Q: The target is a DUF1905 domain-containing protein from Paucilactobacillus nenjiangensis: MESKHFTYDTKIQQSEIGKGGAFVIFPFNIKAMFDKGRVKVNAKFDGVSYSGSVVNMGLKDNDGNVCYILGITKAIRKEIQKEIGDNVNVEVDVIP

The starting nanobody, numbered sequentially: QVQLQESGGGLVQAGGSLRLSCAASGTIRGFILNGWYRQAPGKERELVAGIIFNDRLYYADSVKGRFTISRDNAKNTVYLQMNSLKPEDTAVYYCAVLVLSEDDSGEIYPYWGQGTQVTVSS

Predicted complex (target, then binder):
């Protein structure tokens, strides 16, 4: 089984209307690992653990890179003392 | 908690126009994406046009310059204006919205409409 571990820095994004919470972009192409557009992951945001899902809705950036979506909770943002627009270190382990 | 209902599909001659509407029922506190997908027989569902985060509009290359997406926030409705239609645009068109869950779980869920058929005759 291929191990999938990723570490990167990214900005904390806000949903379009501004009340839908926050997320980060996951820019690594793991299309083969999705089940119906999502895959479960264990993540860390600035070292703080989170279990959730990476979601593929077919978005790409201007260079054609995948733009998968991973939520970041208000509780985690409070703990790491970061806000929308701040950079956060993200670690992701894909759960087989 | 979000239900989407598409309308406006139908049969049209090549070169013609259609306007799709997607009305949402239920509460949408915010979205990461609200847009249109299509699926032709034997093909994968593809994102055609979307209103996405950072005030961006997305269009697939195959529809750029012909399709325009817009949203009426007061009516909770997204529209797809499809001009200069080609037989290759024939597909079932699906409305979708991608939202964060209501609780602070961080989970992200897509909601899909039932689809509306668009058929473009030559």
């Amino acid at each position: 089984m291929e191990s999938k571990h990723f570490t990167y820095d990214t900005k904390i994004q806000q949903s379009e209307i501004g009340k839908g919470g926050a997320f980060v972009i996951f820019p690594f192409n793991i299309k083969a690992m999705f089940d119906k557009g999502r895959v479960k992951v264990n993540a860390k945001f600035d070292g703080v653990s989170y279990s959730g899902s990476v979601v593929n809705m077919g978005l790409k950036d201007n260079d054609g890179n995948v733009c998968y979506i991973l939520g970041i909770t208000k509780a985690i943002r409070k703990e790491i003392q970061k806000e929308i627009g701040d950079n956060v270190n993200v670690e992701v382990d894909v759960i087989p | 908690q979000v239900q989407l209902q598409e309308s406006g599909g139908g049969l049209v001659q090549a070169g013609g126009s259609l306007r799709l509407s997607c009305a949402a029922s239920g509460t949408i506190r915010g979205f990461i994406l609200n847009g249109w997908y299509r699926q032709a027989p034997g093909k994968e569902r593809e994102l055609v046009a979307g209103i996405i985060f950072n005030d961006r509009l997305y269009y697939a290359d195959s529809v750029k310059g012909r399709f325009t997406i817009s949203r009426d926030n007061a009516k909770n409705t997204v529209y797809l204006q499809m001009n200069s239609l080609k037989p290759e645009d024939t597909a079932v068109y699906y409305c979708a919205v991608l939202v964060l869950s209501e609780d602070d779980s961080g989970e992200i869920y897509p909601y899909w409409g039932q689809g509306t058929q668009v058929t473009v005759s030559s």

A: Every structure and outcome here comes from computation, not measurement.

Q: Is G30I with F31L a gain-of-affinity change?

A: No, predicted affinity falls sharply. In CDR1, G30 grazes the target's S15–G20 loop, while F31 rests on E16 and I17 and shares a backbone hydrogen bond with E16. The variant has no reliable pose, so neither edit can be singled out.

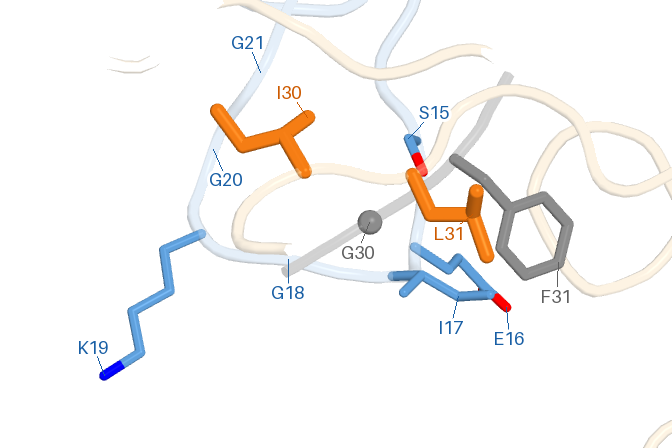
G30I and F31L by target S15–G21, with old side chains gray, new ones orange and target residues blue. Only one of the repeated predictions is pictured each time, with dashes for its possible hydrogen bonds; the text goes by what most predictions agree on, which may be fewer bonds.

Q: Give me a call on F53L, S105D and Y109T: keep, cut, or indifferent?

A: Cut; modelled binding is far worse, with no convincing pose. In the parent sequence, CDR2's F53 lies against target F23 and I25, while in CDR3, S105 makes a backbone hydrogen bond to target Y50 and Y109 leans on target R38. Removing two aromatic rings may cost too much packing.

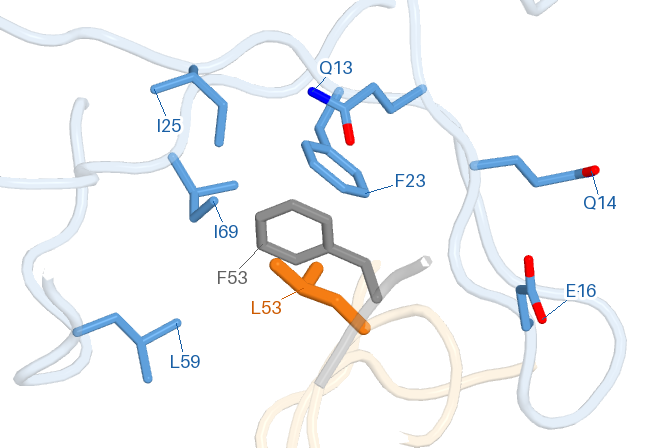
F53L near target F23 and I25.

Q: What's the likely effect of F31V, L33Y and S105T?

A: Likely a loss in predicted binding. V31 shifts its backbone bonding from target E16 to S15 and I17, Y33 adds target M57 to its L59 contact, and T105 keeps the bond to target Y50. Losses elsewhere, including binder E44's salt bridge to target K31, may outweigh the additions.

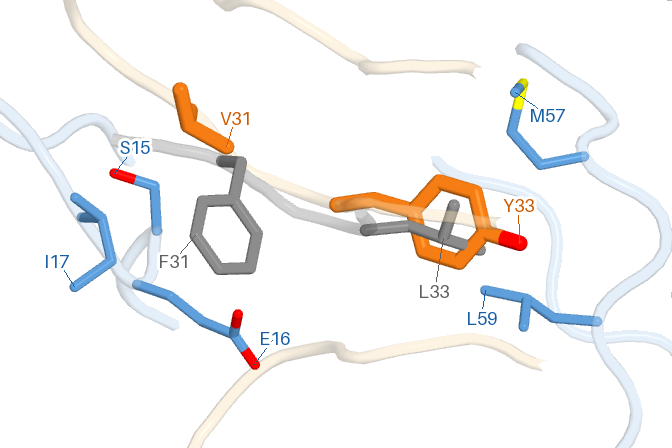
F31V and L33Y with target S15–I17, M57 and L59.

Q: Is the G30D, I52F variant worth pursuing?

A: No, it is predicted to bind far worse, and its placement is uncertain. Aspartate brings negative charge near the loop bearing target E16, and phenylalanine adds bulk where I52 meets target L59. Either could be responsible.

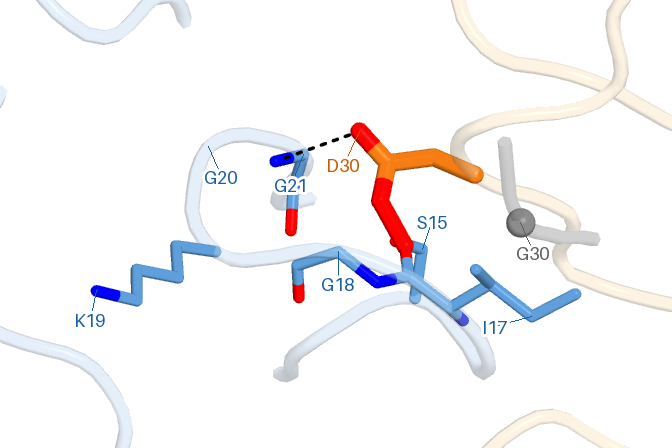
G30D beside target S15 and I17–G21.

Q: True or false: the I32Q, R56K, E107K variant binds less tightly than the parent sequence.

A: True, far less tightly in the prediction, with no dependable pose. R56 hardly reaches the target, but I32 sits on its greasy F23 and I69, and E107 pairs with its R38. A polar group in that patch and a reversed charge are both plausible liabilities.

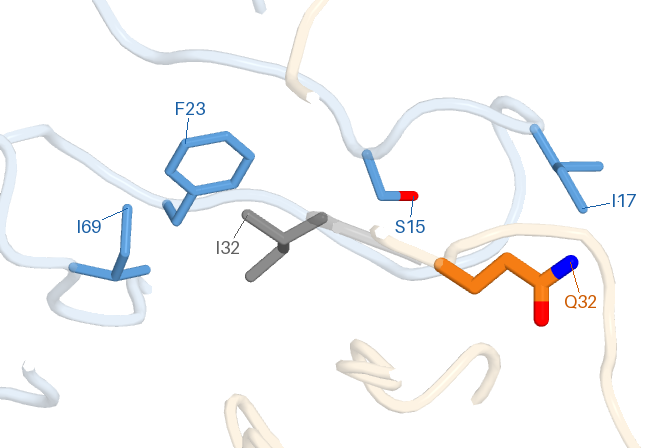
I32Q, laid onto the earlier pose, near target F23 and I69.

Q: Compare the N34L, L100V, G106A variant with the parent sequence: which binds more tightly?

A: The variant is predicted to, and it becomes the parent sequence. Position 34 makes no consistent contact either way. In CDR3, position 100 moves from target G20–A22 to G21 and F23. G106 offered only a backbone bond to target Y50, whereas A106 nestles against Y50, G71, I72 and T73. Its methyl may fill a small hollow, though the three edits share the credit.

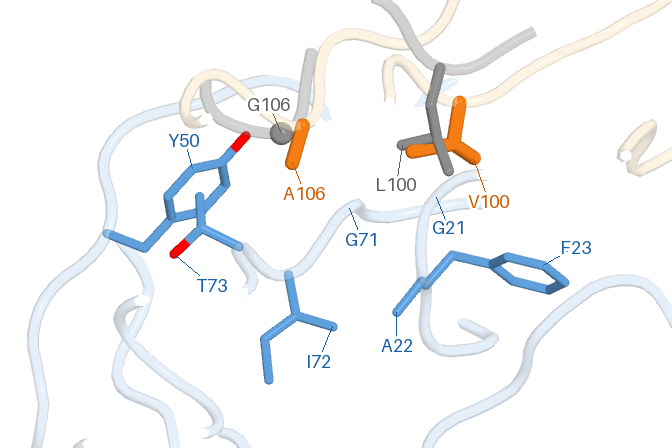
G106A and L100V with target G21–F23, Y50 and G71–T73.

Q: Is L33Q with I108L a gain-of-affinity change?

A: No, it reduces predicted affinity. L33 only brushes target M57; Q33 hydrogen-bonds to its backbone and touches target L59. L108 preserves isoleucine's backbone bond to target R38 and packing on V55 and I69. CDR1 loses several backbone bonds to the target's S15–G18, which may explain the drop.

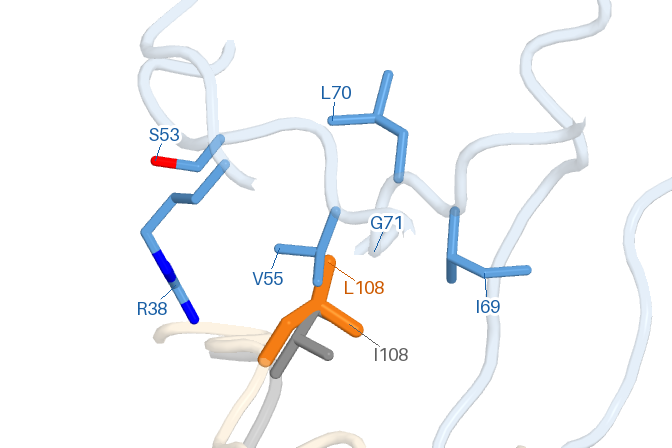
I108L near target R38, V55 and I69.

Q: Keep, cut, or indifferent on G30Q, F53Q and A106R?

A: Cut; computed binding worsens greatly, and no trustworthy pose emerges. G30 was backbone-bonded to target I17 and G18, F53 covered target Q13, S15, F23 and I25, and A106 fitted against target Y50. Glutamine probably replaces the ring poorly, and arginine may overfill alanine's space.

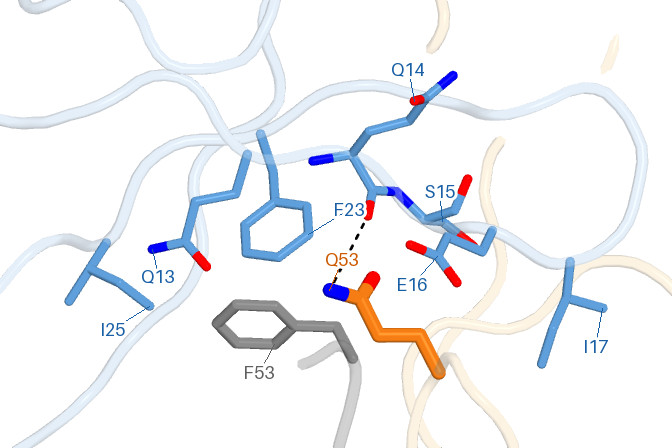
F53Q near target Q13–I17, F23 and I25.

Q: What's the likely effect of I51L, D55Y and D104Y?

A: Likely a large loss in modelled binding. Position 51 gives up a faint contact with target I17, position 55 stays on I17, and position 104 loses its light touch on target T73. These small changes don't explain so large a fall, although CDR1 also loses backbone bonds.

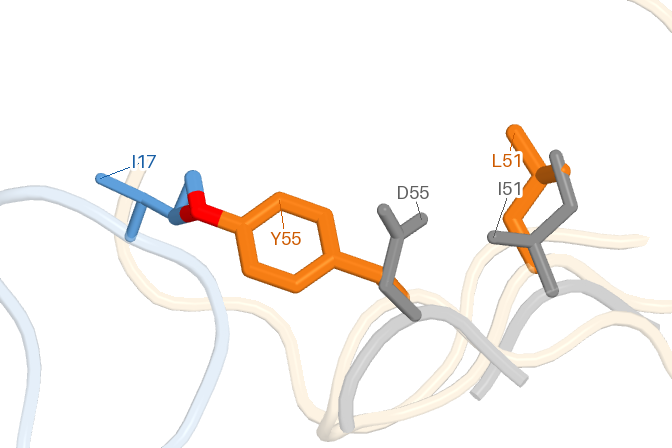
D55Y and I51L beside target I17.

Q: Is the F53M, Y58F variant worth pursuing?

A: No, it is expected to bind worse. M53 retains only target F23 from phenylalanine's broad footprint, and F58 loses tyrosine's contact with target L59. A flexible chain seems to cover this surface less well than a ring.

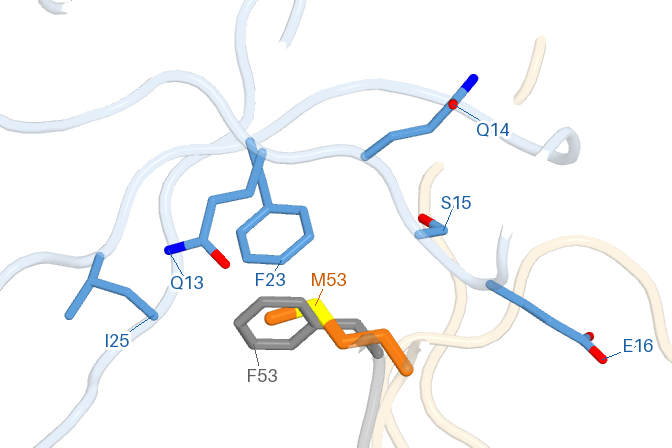
F53M near target Q13–E16, F23 and I25.

Q: True or false: the G30L, F53W variant binds less tightly than the parent sequence.

A: True, by a wide predicted margin. L30 trades glycine's backbone bonds to target I17 and G18 for packing on K19 and G20. W53 keeps target S15, F23 and I25 and adds L59, but loses Q13 and a backbone bond to E16. Disturbed bonding to that loop may be the cost.

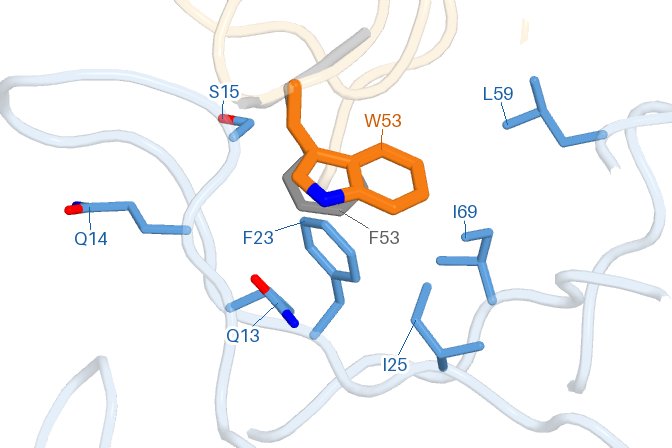
F53W near target S15, F23, I25 and L59.

Q: Which binds more tightly, the F31I, I108L variant or the parent sequence?

A: The variant, by prediction, so both edits carry forward. Position 31 moves from target S15 and I17 to E16, sharing a backbone hydrogen bond with it. L108 adds target L70 to V55 and I69, and binder R71 gains a salt bridge to target E16. Since I108L also appeared in a losing design, its companion edit evidently matters.

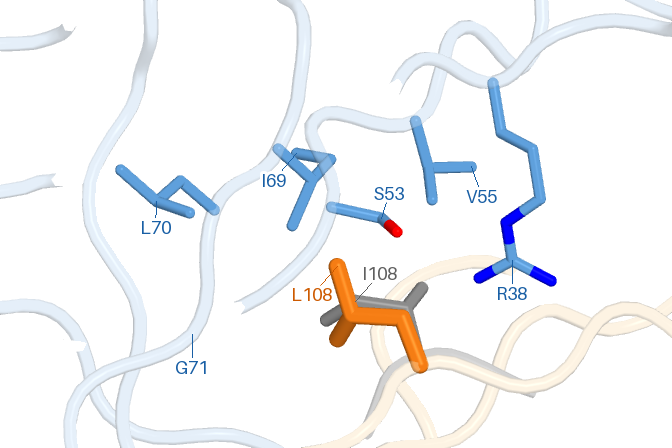
I108L near target V55, I69 and L70.

Q: Do I28W, I32Y and D104L together give a gain of affinity?

A: No, predicted affinity drops steeply. Position 28 stays peripheral, and Y32 adds target L59 to F23 and I69. In this parent sequence, D104 lies against target T73 and K74 and hydrogen-bonds to the backbone of K74 and A75, at the start of a helix. Leucine's side chain cannot accept those bonds, a plausible source of the loss.

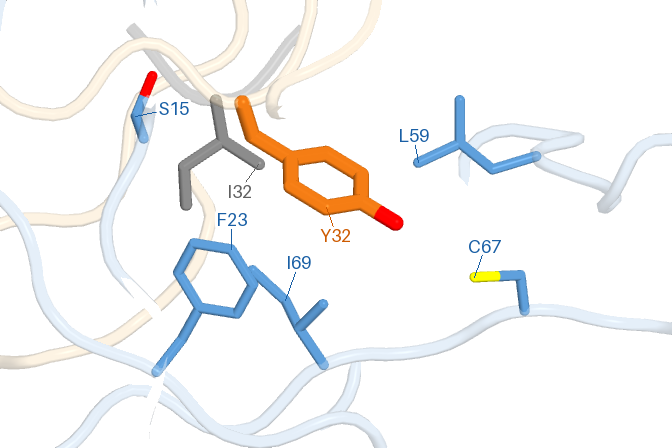
I32Y near target F23, L59 and I69.

Q: Give me a call on A106G with L108I.

A: Cut; modelled binding is much worse. I108 keeps leucine's contacts, although binder L98 slips off target V55 and I69. G106 keeps the backbone bond to target Y50 but loses all of alanine's packing, which suggests the methyl matters.

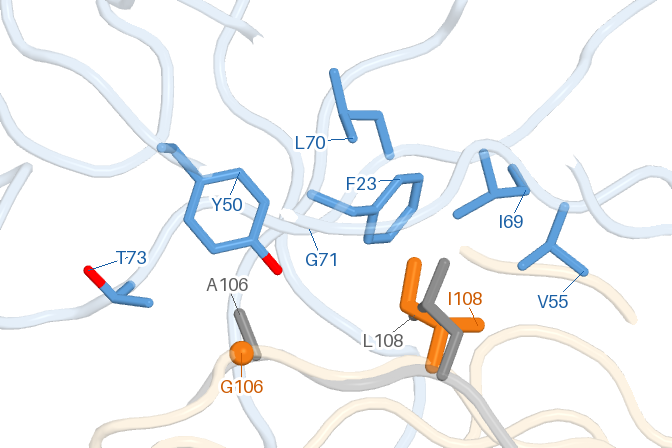
L108I and A106G near target Y50, V55 and I69–G71.

Q: What's the likely effect of G30N with E102D?

A: Likely no real change in predicted binding, so the parent sequence stays. N30 gains a hydrogen bond to target G21's backbone, and D102, previously out of steady contact, just reaches target G20 and G21. Binder D104 loses packing on target T73 and K74, perhaps offsetting the gain.

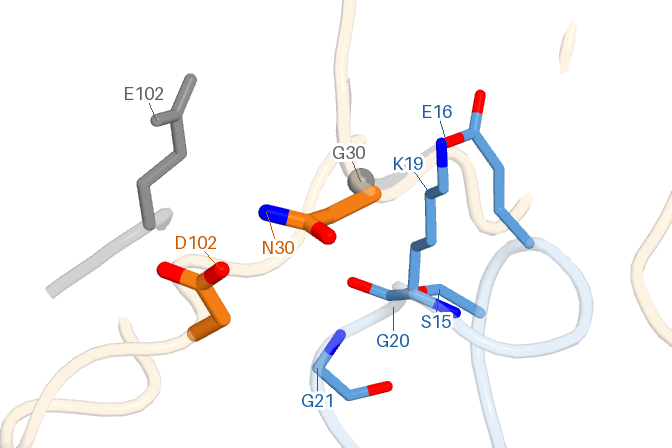
G30N and E102D by target S15, E16 and K19–G21.

Q: Is the G30N, F53W, D55R variant worth pursuing?

A: Yes, it is predicted to bind better and becomes the parent sequence. Where glycine only grazed the loop, N30 bonds backbone to backbone with target E16 and I17 and also hydrogen-bonds to G20's backbone. W53 extends the ring's reach from target Q13, F23 and I25 to L59 and I69. R55 scarcely contacts target E16, but removes a like-charge pairing with it. No edit is isolated, and F53W's earlier loss alongside G30L suggests context matters.

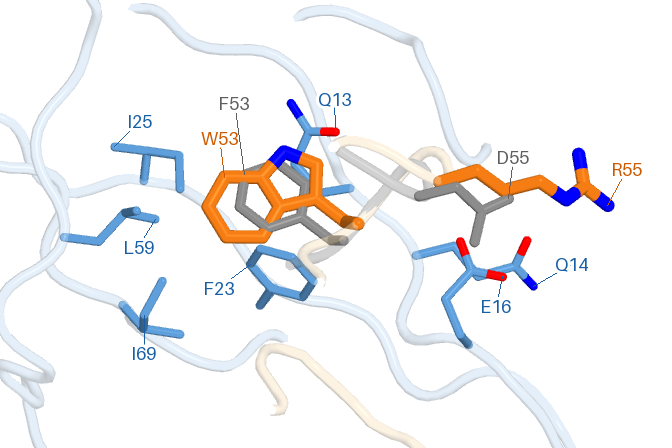
F53W and D55R near target E16, F23, I25, L59 and I69.

Q: True or false: the R29M, A106S variant binds less tightly than the parent sequence.

A: True, far less tightly as modelled. M29 settles on target I17 and G18, which arginine only skimmed. S106 hydrogen-bonds to target I72's backbone but loses Y50, and nearby binder D104 loses its hold on target T73 and K74. Even a hydroxyl may unsettle this snug site.

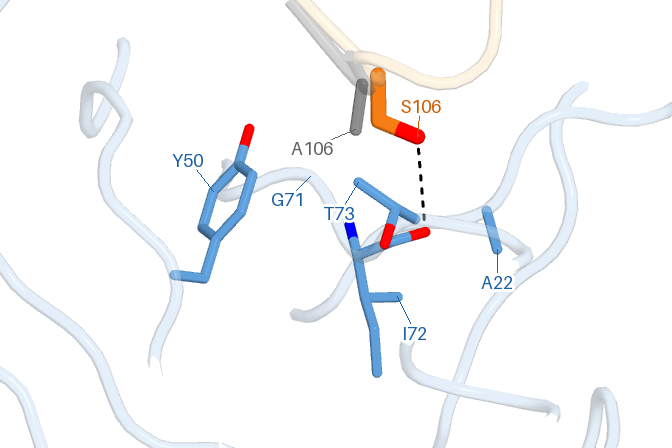
A106S near target Y50 and G71–T73.

Q: Which design comes out best?

A: The one carrying G30N, F31I, N34L, F53W, D55R, L100V, G106A and I108L, predicted to bind far better than the start: QVQLQESGGGLVQAGGSLRLSCAASGTIRNIILLGWYRQAPGKERELVAGIIWNRRLYYADSVKGRFTISRDNAKNTVYLQMNSLKPEDTAVYYCAVLVVSEDDSAELYPYWGQGTQVTVSS

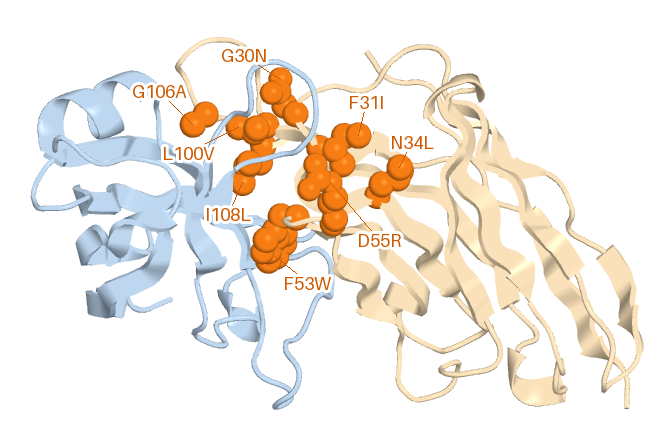
The final complex, target pale blue and binder pale orange, with changed side chains as orange spheres.

Q: What does this target want from a binder?

A: The predictions favor hydrophobic cover for the target's F23, I25, V55, M57, L59 and I69, supplied by binder I32, L98, L108 and an aromatic ring at 53, with L33, Y37, L47, I52, Y58 and P110 around target M57 and L59. They favor backbone bonding from binder N30 and I31 to the target's E16–I17 stretch, a small nonpolar alanine at 106 against target Y50, and aspartate at 104 to cap the helix at target K74.

They disfavor designs with nonaromatic residues at 53, glycine, serine or arginine at 106, hydrophobic replacements at 104, or anything tried at 30 besides glycine and asparagine. Every design combines edits, so these preferences remain inferences.